Student: The target is BolA-like protein 2 from Lygus hesperus: MAITAEHLHQVLHKGIKYNNLIIQDITNPNCGTSFNIYMCSPTFDSLNMVKRHRMVYSILENEMPNIHALTLKLWSTEEWPRNSASIPTHLLNSDYGPSNGQDSNM

The starting binder is a nanobody of 113 residues: QVQLQESGGGLVQAGGSLRLSCAASGNIFSIYEMGWYRQAPGKEREFVAAIIGNGFTEYADSVKGRFTISRDNAKNTVYLQMNSLKPEDTAVYYCASNFGAYWGQGTQVTVSS

Computed backbone of the complex, before any changes:
């Protein structure tokens, strides 16, 4: 069963607080279900890169068997201004924005 | 459905070098992290080094500057280059993938003084 960007958004939304989240679906017929994920989270402020990846892979553990390729760009709040400049401009419009801003009444 | 096979362990004098290899087979597309752990007799297994698919690495403080983890994607193999070995590095070294979801059988490293 194919995993969608919206499904990944819902799983990540439940599993981690984020300030910025961009999920780019790059699936094509010649490559299985594939995504690029860009995330800024205050949770990463205290974690090195390997621990950040461990956290996200753990949150997505039920989805990973059905994903052929996943690229993660995981930045702390201090790292976001500099590193977000490297995100292709057309993807910035698909940023879900802060997680608490989407579910403020929850 | 991932199999990991370590090799390269052995006996080496203190100050010497050794390179461990871990070849992965089976469902290699599911592998997003590879790492090394070690266990000395009577001690708990401890983290040594990890590498993730995009190349970021992490090392235990006790091995920083002496050990280097690297990956050869064409061979589905991860290496641990161990330099400036000390008797305290004596242990069975285990390869693991996906932060411990899969484990190899271990390879003995013995560092004599």
């Amino acid at each position: 069963m194919a995993i969608t960007a919206e499904h990944l958004h819902q799983v990540l939304h439940k599993g981690i607080k984020y300030n910025n989240l961009i999920i780019q679906d790059i699936t094509n017929p010649n490559c299985g279900t594939s995504f690029n994920i860009y995330m800024c989270s205050p949770t990463f402020d205290s974690l090195n890169m390997v621990k950040r990846h461990r956290m996200v892979y753990s949150i997505l553990e039920n989805e990973m068997p059905n994903i052929h390729a996943l690229t993660l760009k995981l930045w702390s709040t201090e790292e976001w201004p500099r590193n977000s400049a490297s995100i292709p401009t057309h993807l910035l419009n698909s940023d879900y924005g802060p997680s608490n801003g989407q579910d403020s009444n929850m | 459905q991932v199999q990991l096979q370590e090799s390269g362990g052995g006996l080496v004098q203190a100050g010497g070098s050794l390179r461990l290899s871990c070849a992965a087979s089976g469902n290699i597309f599911s592998i997003y992290e590879m790492g090394w752990y070690r266990q000395a007799p009577g001690k708990e297994r401890e983290f040594v080094a990890a590498i993730i698919g995009n190349g970021f690495t992490e090392y235990a403080d006790s091995v920083k500057g002496r050990f280097t983890i690297s990956r050869d994607n064409a061979k589905n193999t991860v290496y641990l280059q161990m330099n400036s070995l000390k008797p305290e590095d004596t242990a069975v070294y285990y390869c693991a993938s996906n932060f411990g979801a899969y484990w190899g059988q271990g390879t003995q490293v013995t560092v004599s003084s």

How does it sit on the target?

Tutor: It has no reliably predicted placement, so we can't say what it touches. All structures and binding changes here are computed rather than measured. Residues are numbered sequentially along each chain, not by an antibody scheme.

Student: What happens to binding with Phe56Ile+Thr57Leu, in the binder's CDR2 loop?

Tutor: It is predicted to deteriorate. The swaps trade an aromatic ring and a hydroxyl for aliphatic side chains, but this variant has no settled pose either, so contacts can't explain the loss.

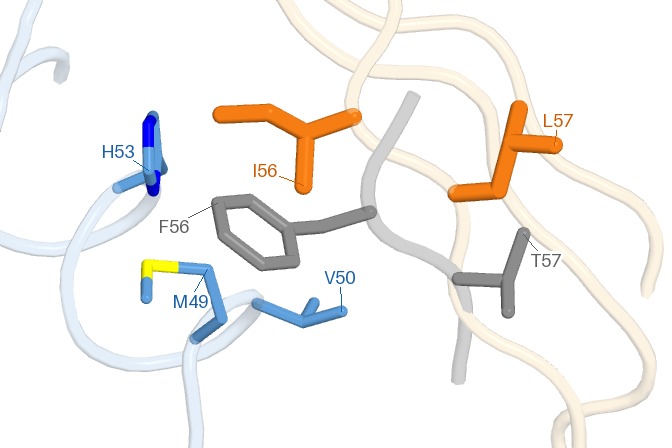
Phe56Ile+Thr57Leu near target Met49, Val50 and His53, with old side chains gray, new ones orange and target residues blue. Throughout, dashed lines are the polar contacts of just the one model drawn; some don't hold up in repeat predictions, and the text doesn't count them.

Student: Does Ile52His+Phe99Gln, in CDR2 and CDR3, give better affinity than the start?

Tutor: No, poorer predicted affinity, and the placement stays uncertain. Making both hydrophobic side chains polar may remove surface the binder could bury.

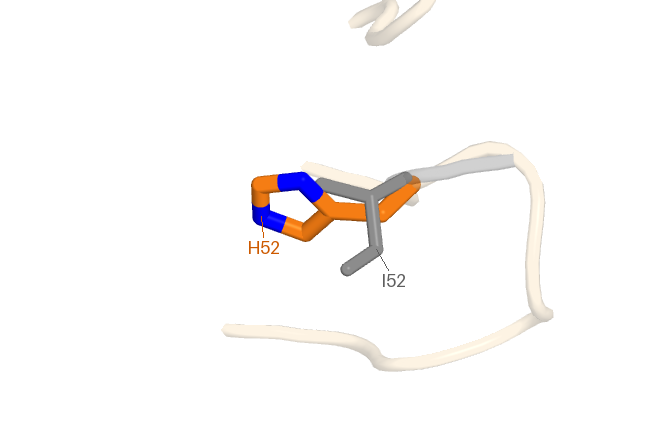
Ile52His, with the old binder laid onto the new pose and no target residue close enough to draw.

Student: Is Glu58Trp, in CDR2, likely to strengthen binding?

Tutor: No, it is expected to weaken it. An acid gives way to a large ring, with no dependable pose to show why that hurts.

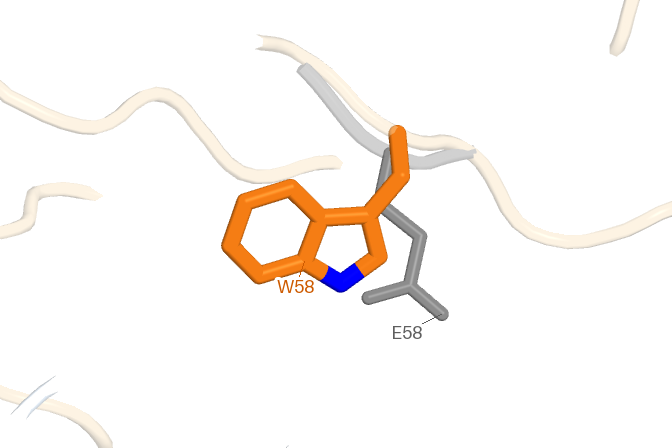
Glu58Trp, with the old binder overlaid on the new pose and no target residue within drawing range.

Student: What about Ile52Val+Phe56Ser, which shrinks two CDR2 side chains?

Tutor: Computed binding deteriorates, and the binder still finds no clear seat. Lost hydrophobic surface is a possible cause.

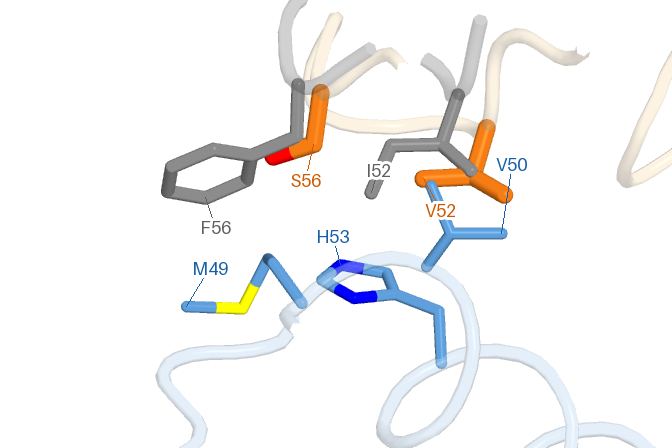
Ile52Val+Phe56Ser beside target Met49, Val50 and His53.

Student: Does Ile52Phe+Glu58Asp, adding a ring and shortening the acid, improve affinity?

Tutor: No, modelled affinity is poorer. The pose remains unresolved, and I can't separate the effects of the swaps.

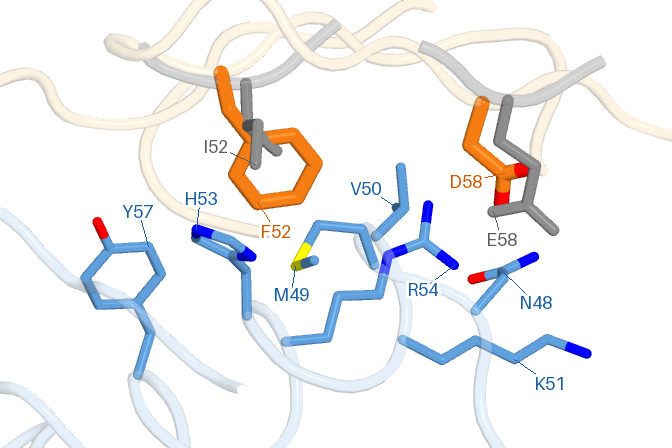
Ile52Phe+Glu58Asp with target residues including Asn48, Val50, Lys51 and His53.

Student: Is Phe29Tyr, in CDR1, likely to strengthen binding?

Tutor: No, it is predicted to be neutral. The added hydroxyl brings no definite pose, and the start remains the running best.

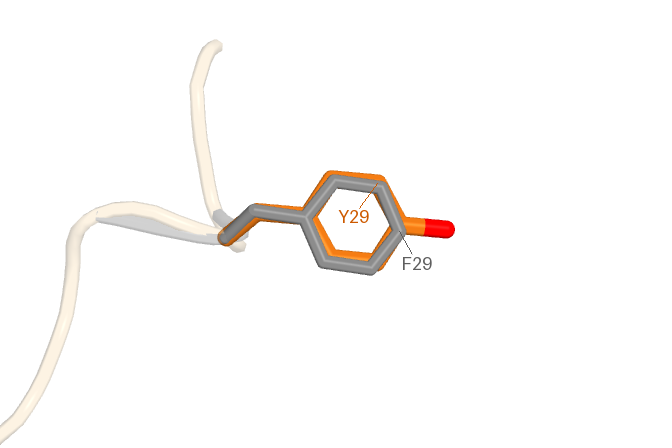
Phe29Tyr, with the old binder superimposed on the new pose and no target residue near enough to show.

Student: What happens when the binder carries Phe99Trp, enlarging that CDR3 ring?

Tutor: Predicted binding improves greatly, making this the running best. A well-defined pose appears, with Trp99 resting against Val50, Arg54 and Tyr57 on a target helix. Residues spaced this way share a helical face, and the broad indole plausibly anchors the binder by spanning them.

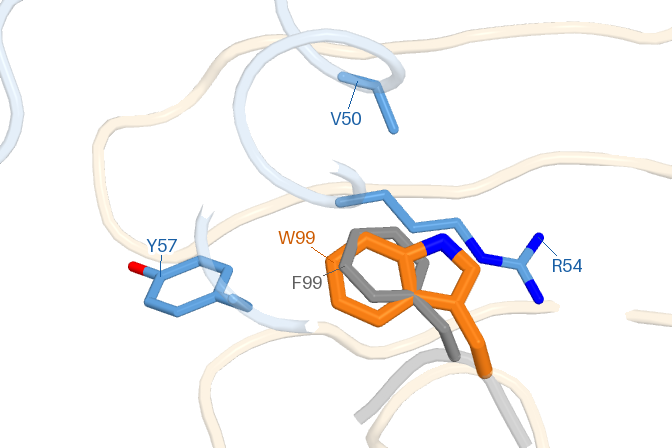
Phe99Trp with target Val50, Arg54 and Tyr57.

Student: Does Trp99Gln, replacing the ring on that helical face, give better affinity than the running best has?

Tutor: No, far poorer predicted affinity. Of those target partners, Gln99 keeps only Arg54, and the pose shifts. Binder Glu33 gains a salt bridge to target Arg54, and binder Ile52 meets target Arg54 and Tyr57. But binder Asn54 loses its hydrogen bond to target His53, and binder Glu58 its salt bridge to target Lys51. A slim polar side chain apparently can't hold the earlier arrangement, so Trp99 stays.

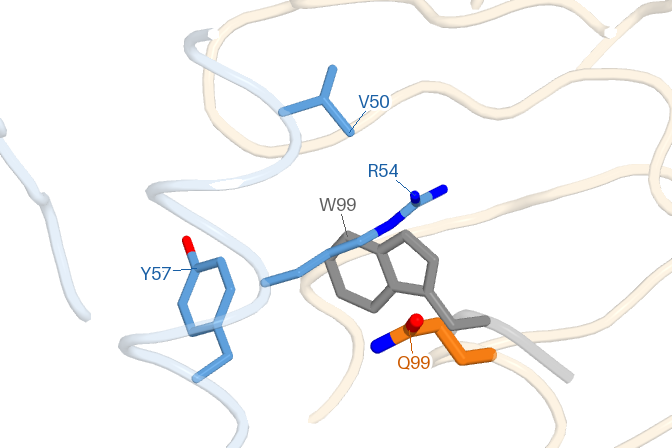
Trp99Gln with target Val50, Arg54 and Tyr57.

Student: Binder Thr57, in CDR2, only grazes target Val50. Is Thr57Tyr likely to strengthen binding?

Tutor: No, it is expected to weaken it sharply. The binder can no longer be placed reliably, perhaps because the ring doesn't fit. A light contact needn't mean there is room to fill.

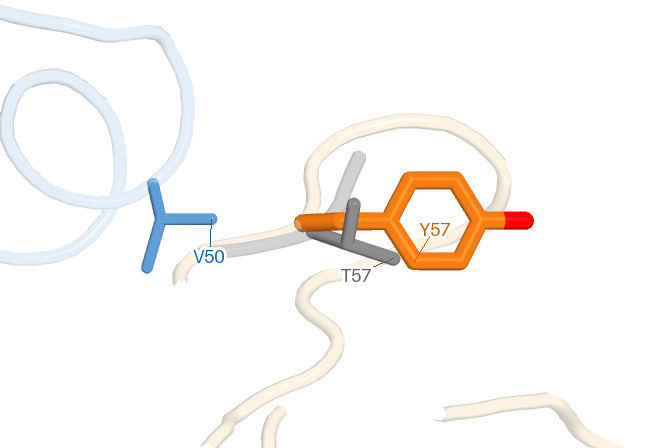
Binder swap Thr57Tyr laid onto the earlier design's pose, beside target Val50.

Student: Binder Ala50, also in CDR2, just brushes the target's Val50. What does Ala50Lys do?

Tutor: Modelled binding deteriorates badly, and the pose becomes uncertain. A long, charged side chain may crowd the target's Val50 or be repelled by its Lys51. The running best still carries Phe99Trp alone.

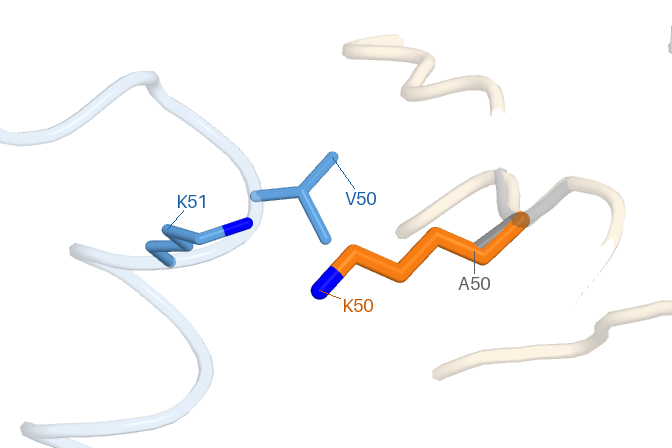
Binder swap Ala50Lys laid onto the earlier design's pose, near target Val50 and Lys51.

Student: Binder Ser30, in CDR1, has no steady contact, while Glu58 lies against target Val50 and forms a salt bridge with Lys51. Does Ser30His+Glu58Asp improve affinity?

Tutor: Yes, predicted affinity is better, and both swaps carry forward. His30 reaches target Pro65. Asp58 keeps the glutamate's contacts and adds a hydrogen bond to target Asn48. The shorter acid may suit that polar spot, but either swap could be responsible, and Glu58Asp also appeared in an earlier losing pair.

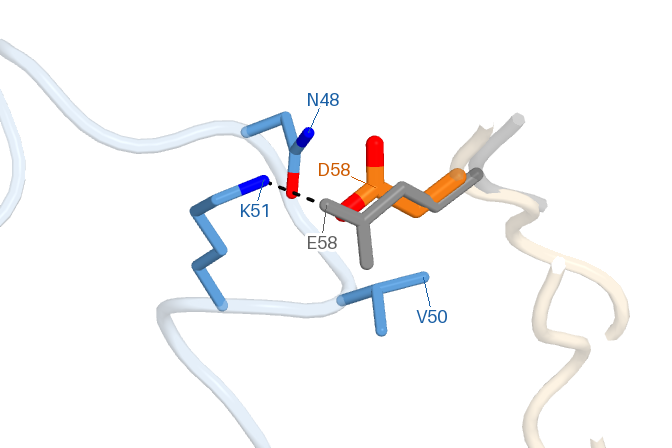
Glu58Asp with target Asn48, Val50 and Lys51.

Student: With Asp58 making those contacts and Trp99 lying on target Arg54 and Tyr57, is Asp58Val+Trp99Leu likely to strengthen binding?

Tutor: No, computed binding is much weaker, with no trustworthy pose. Valine can't supply the salt bridge or side-chain hydrogen bond, and leucine lacks a flat aromatic face. Either loss, or both, could explain it.

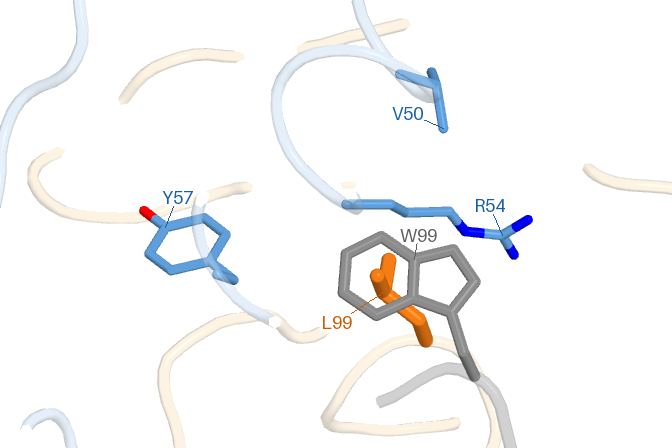
Trp99Leu with target Val50, Arg54 and Tyr57.

Student: Binder Ile52 sits against target Val50 and His53. What happens with Ile52Met?

Tutor: Binding is predicted to stay level, so the running best keeps Ile52. Methionine retains those contacts and also reaches target Tyr57. The cost of ordering a more flexible chain may cancel the extra packing.

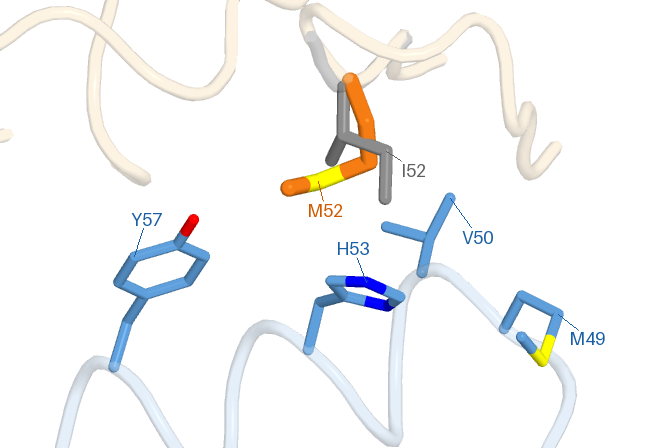
Ile52Met with target Met49, Val50, His53 and Tyr57.

Student: Binder Tyr32, in CDR1, leans on target Tyr57 and Met64, and Ile52 still meets target Val50 and His53. Does Tyr32Gly+Ile52Leu give better affinity?

Tutor: Yes, modelled affinity improves, and this becomes the running best. Gly32 only skims target Tyr57, while Leu52 keeps isoleucine's partners and adds target Met49. Elsewhere, binder Asn27 gains a hydrogen bond to target His68. Binder His30 leaves target Pro65 to lie against Met64 and hydrogen-bond to the backbone of Ile67, and binder Asn54 loses its bond to target His53.

Removing the bulky ring may let CDR1 settle against the target's loop, while leucine's branching may fit the helix better. Neither swap is tried alone, so neither gets sole credit.

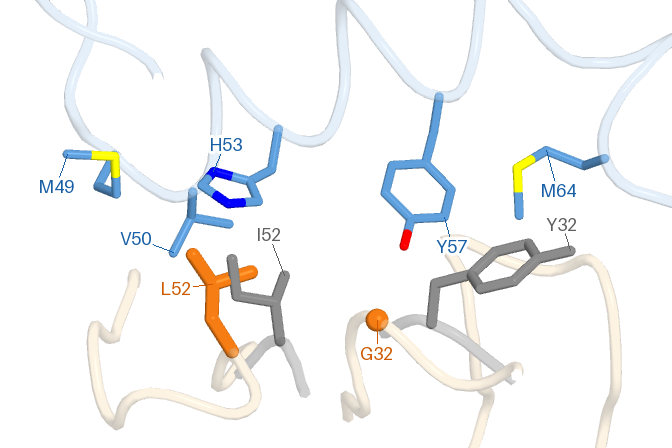
Tyr32Gly+Ile52Leu with target Met49, Val50, His53, Tyr57 and Met64.

Student: Leu52 now covers target Met49, Val50 and His53, and Trp99 touches target Val50, His53, Arg54 and Tyr57. Is Leu52Met+Trp99Glu likely to strengthen binding?

Tutor: No, it is predicted to weaken it greatly, leaving the placement unclear. An acid near target Arg54 might look attractive, but glutamate probably can't replace the ring's packing and is costly to bury. Methionine was tolerated at binder position 52 before, which points toward Trp99Glu without isolating it.

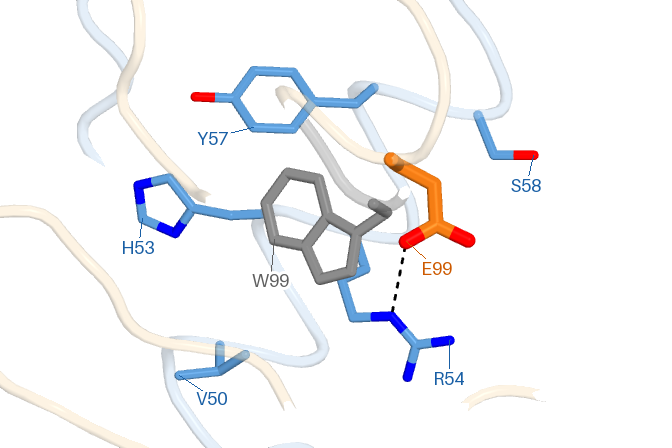
Trp99Glu with target Val50, His53, Arg54, Tyr57 and Ser58.

Student: What happens with Trp99Phe, which puts the original residue where tryptophan touches that same patch?

Tutor: Predicted binding improves, giving a new running best. Phe99 contacts the same target residues, Val50, His53, Arg54 and Tyr57, so the partners alone don't explain the gain. Tryptophan was strongly favored in the starting sequence, which suggests that the intervening swaps have changed which ring fits best.

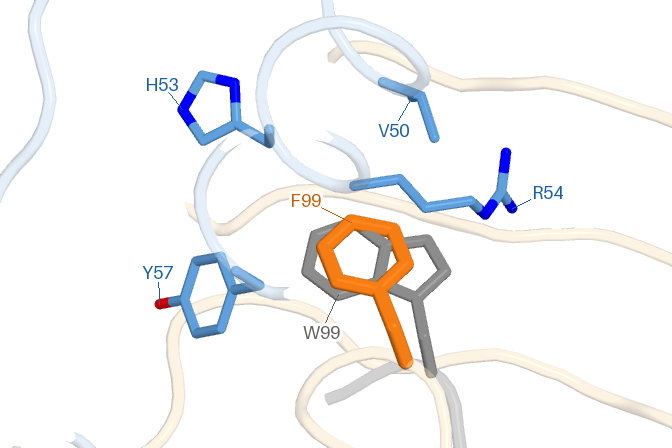
Trp99Phe with target Val50, His53, Arg54 and Tyr57.

Student: Binder Ala50 still brushes the target's Val50, and Asn98, in CDR3, rests on target Tyr57. Does Ala50Lys+Asn98Tyr give better affinity than the running best has?

Tutor: No, computed affinity is far poorer, and no clear pose remains. Ala50Lys was already damaging alone and may be enough to explain this, so the effect of Tyr98 is unknown. Neither swap is kept.

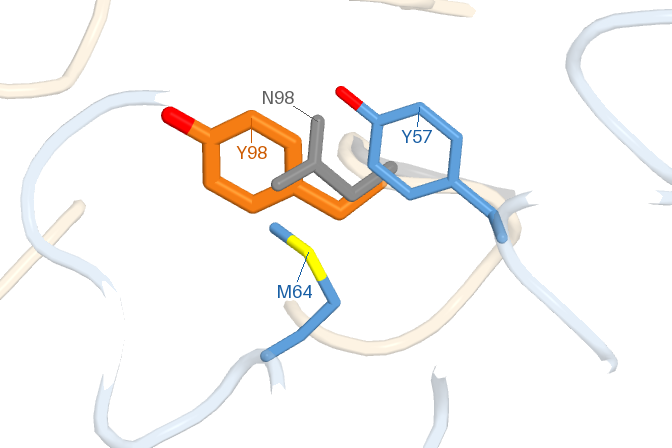
Asn98Tyr laid onto the earlier design's pose, near target Tyr57 and Met64.

Student: Which design comes out best overall?

Tutor: The one carrying Ser30His+Tyr32Gly+Ile52Leu+Glu58Asp, with position 99 back at phenylalanine. Its interface is confidently modelled, and its predicted binding is far better than the start's.

Its sequence is: QVQLQESGGGLVQAGGSLRLSCAASGNIFHIGEMGWYRQAPGKEREFVAAILGNGFTDYADSVKGRFTISRDNAKNTVYLQMNSLKPEDTAVYYCASNFGAYWGQGTQVTVSS

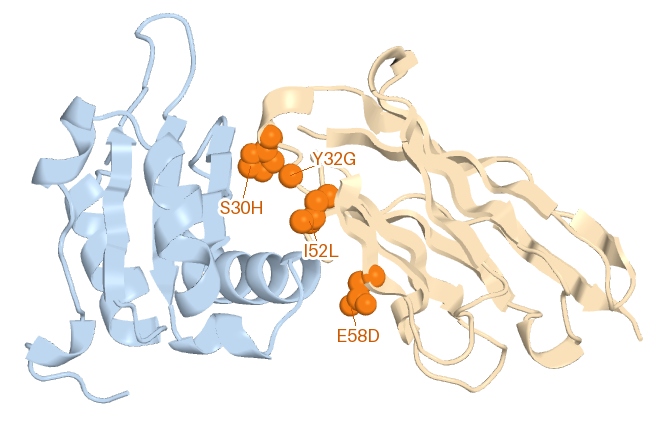
The whole final complex, with the target pale blue, the binder pale orange and side chains that differ from the start as orange spheres.

Student: So what does this target want from a binder?

Tutor: The predictions favor hydrophobic and aromatic packing along the target helix from Met49 to Tyr57, with polar contacts on either side. At binder position 99 they favor an aromatic ring over target Val50, His53, Arg54 and Tyr57, with the better size depending on the rest of the binder. Beside it, binder Leu52 covers target Met49, Val50 and His53, binder Phe56 lies on target Met49, and binder Asn98 meets target Tyr57.

On one side, an acid at binder position 58 pairs with target Lys51, and aspartate also hydrogen-bonds to target Asn48. On the other, binder Asn27 and His30 hydrogen-bond to the target loop at Ile67 and His68, largely through its backbone, and His30 rests on target Met64. A small residue at binder position 32 may help them get there.

The predictions disfavor lysine at binder position 50 and tyrosine at binder position 57, where smaller residues skirt the target's Val50. Every variant that removes the acid at 58, the ring at 56 or the ring at 99 also fares worse, though several carry a second swap. And because the preferred ring at 99 reverses, a choice made early is worth revisiting once other positions change.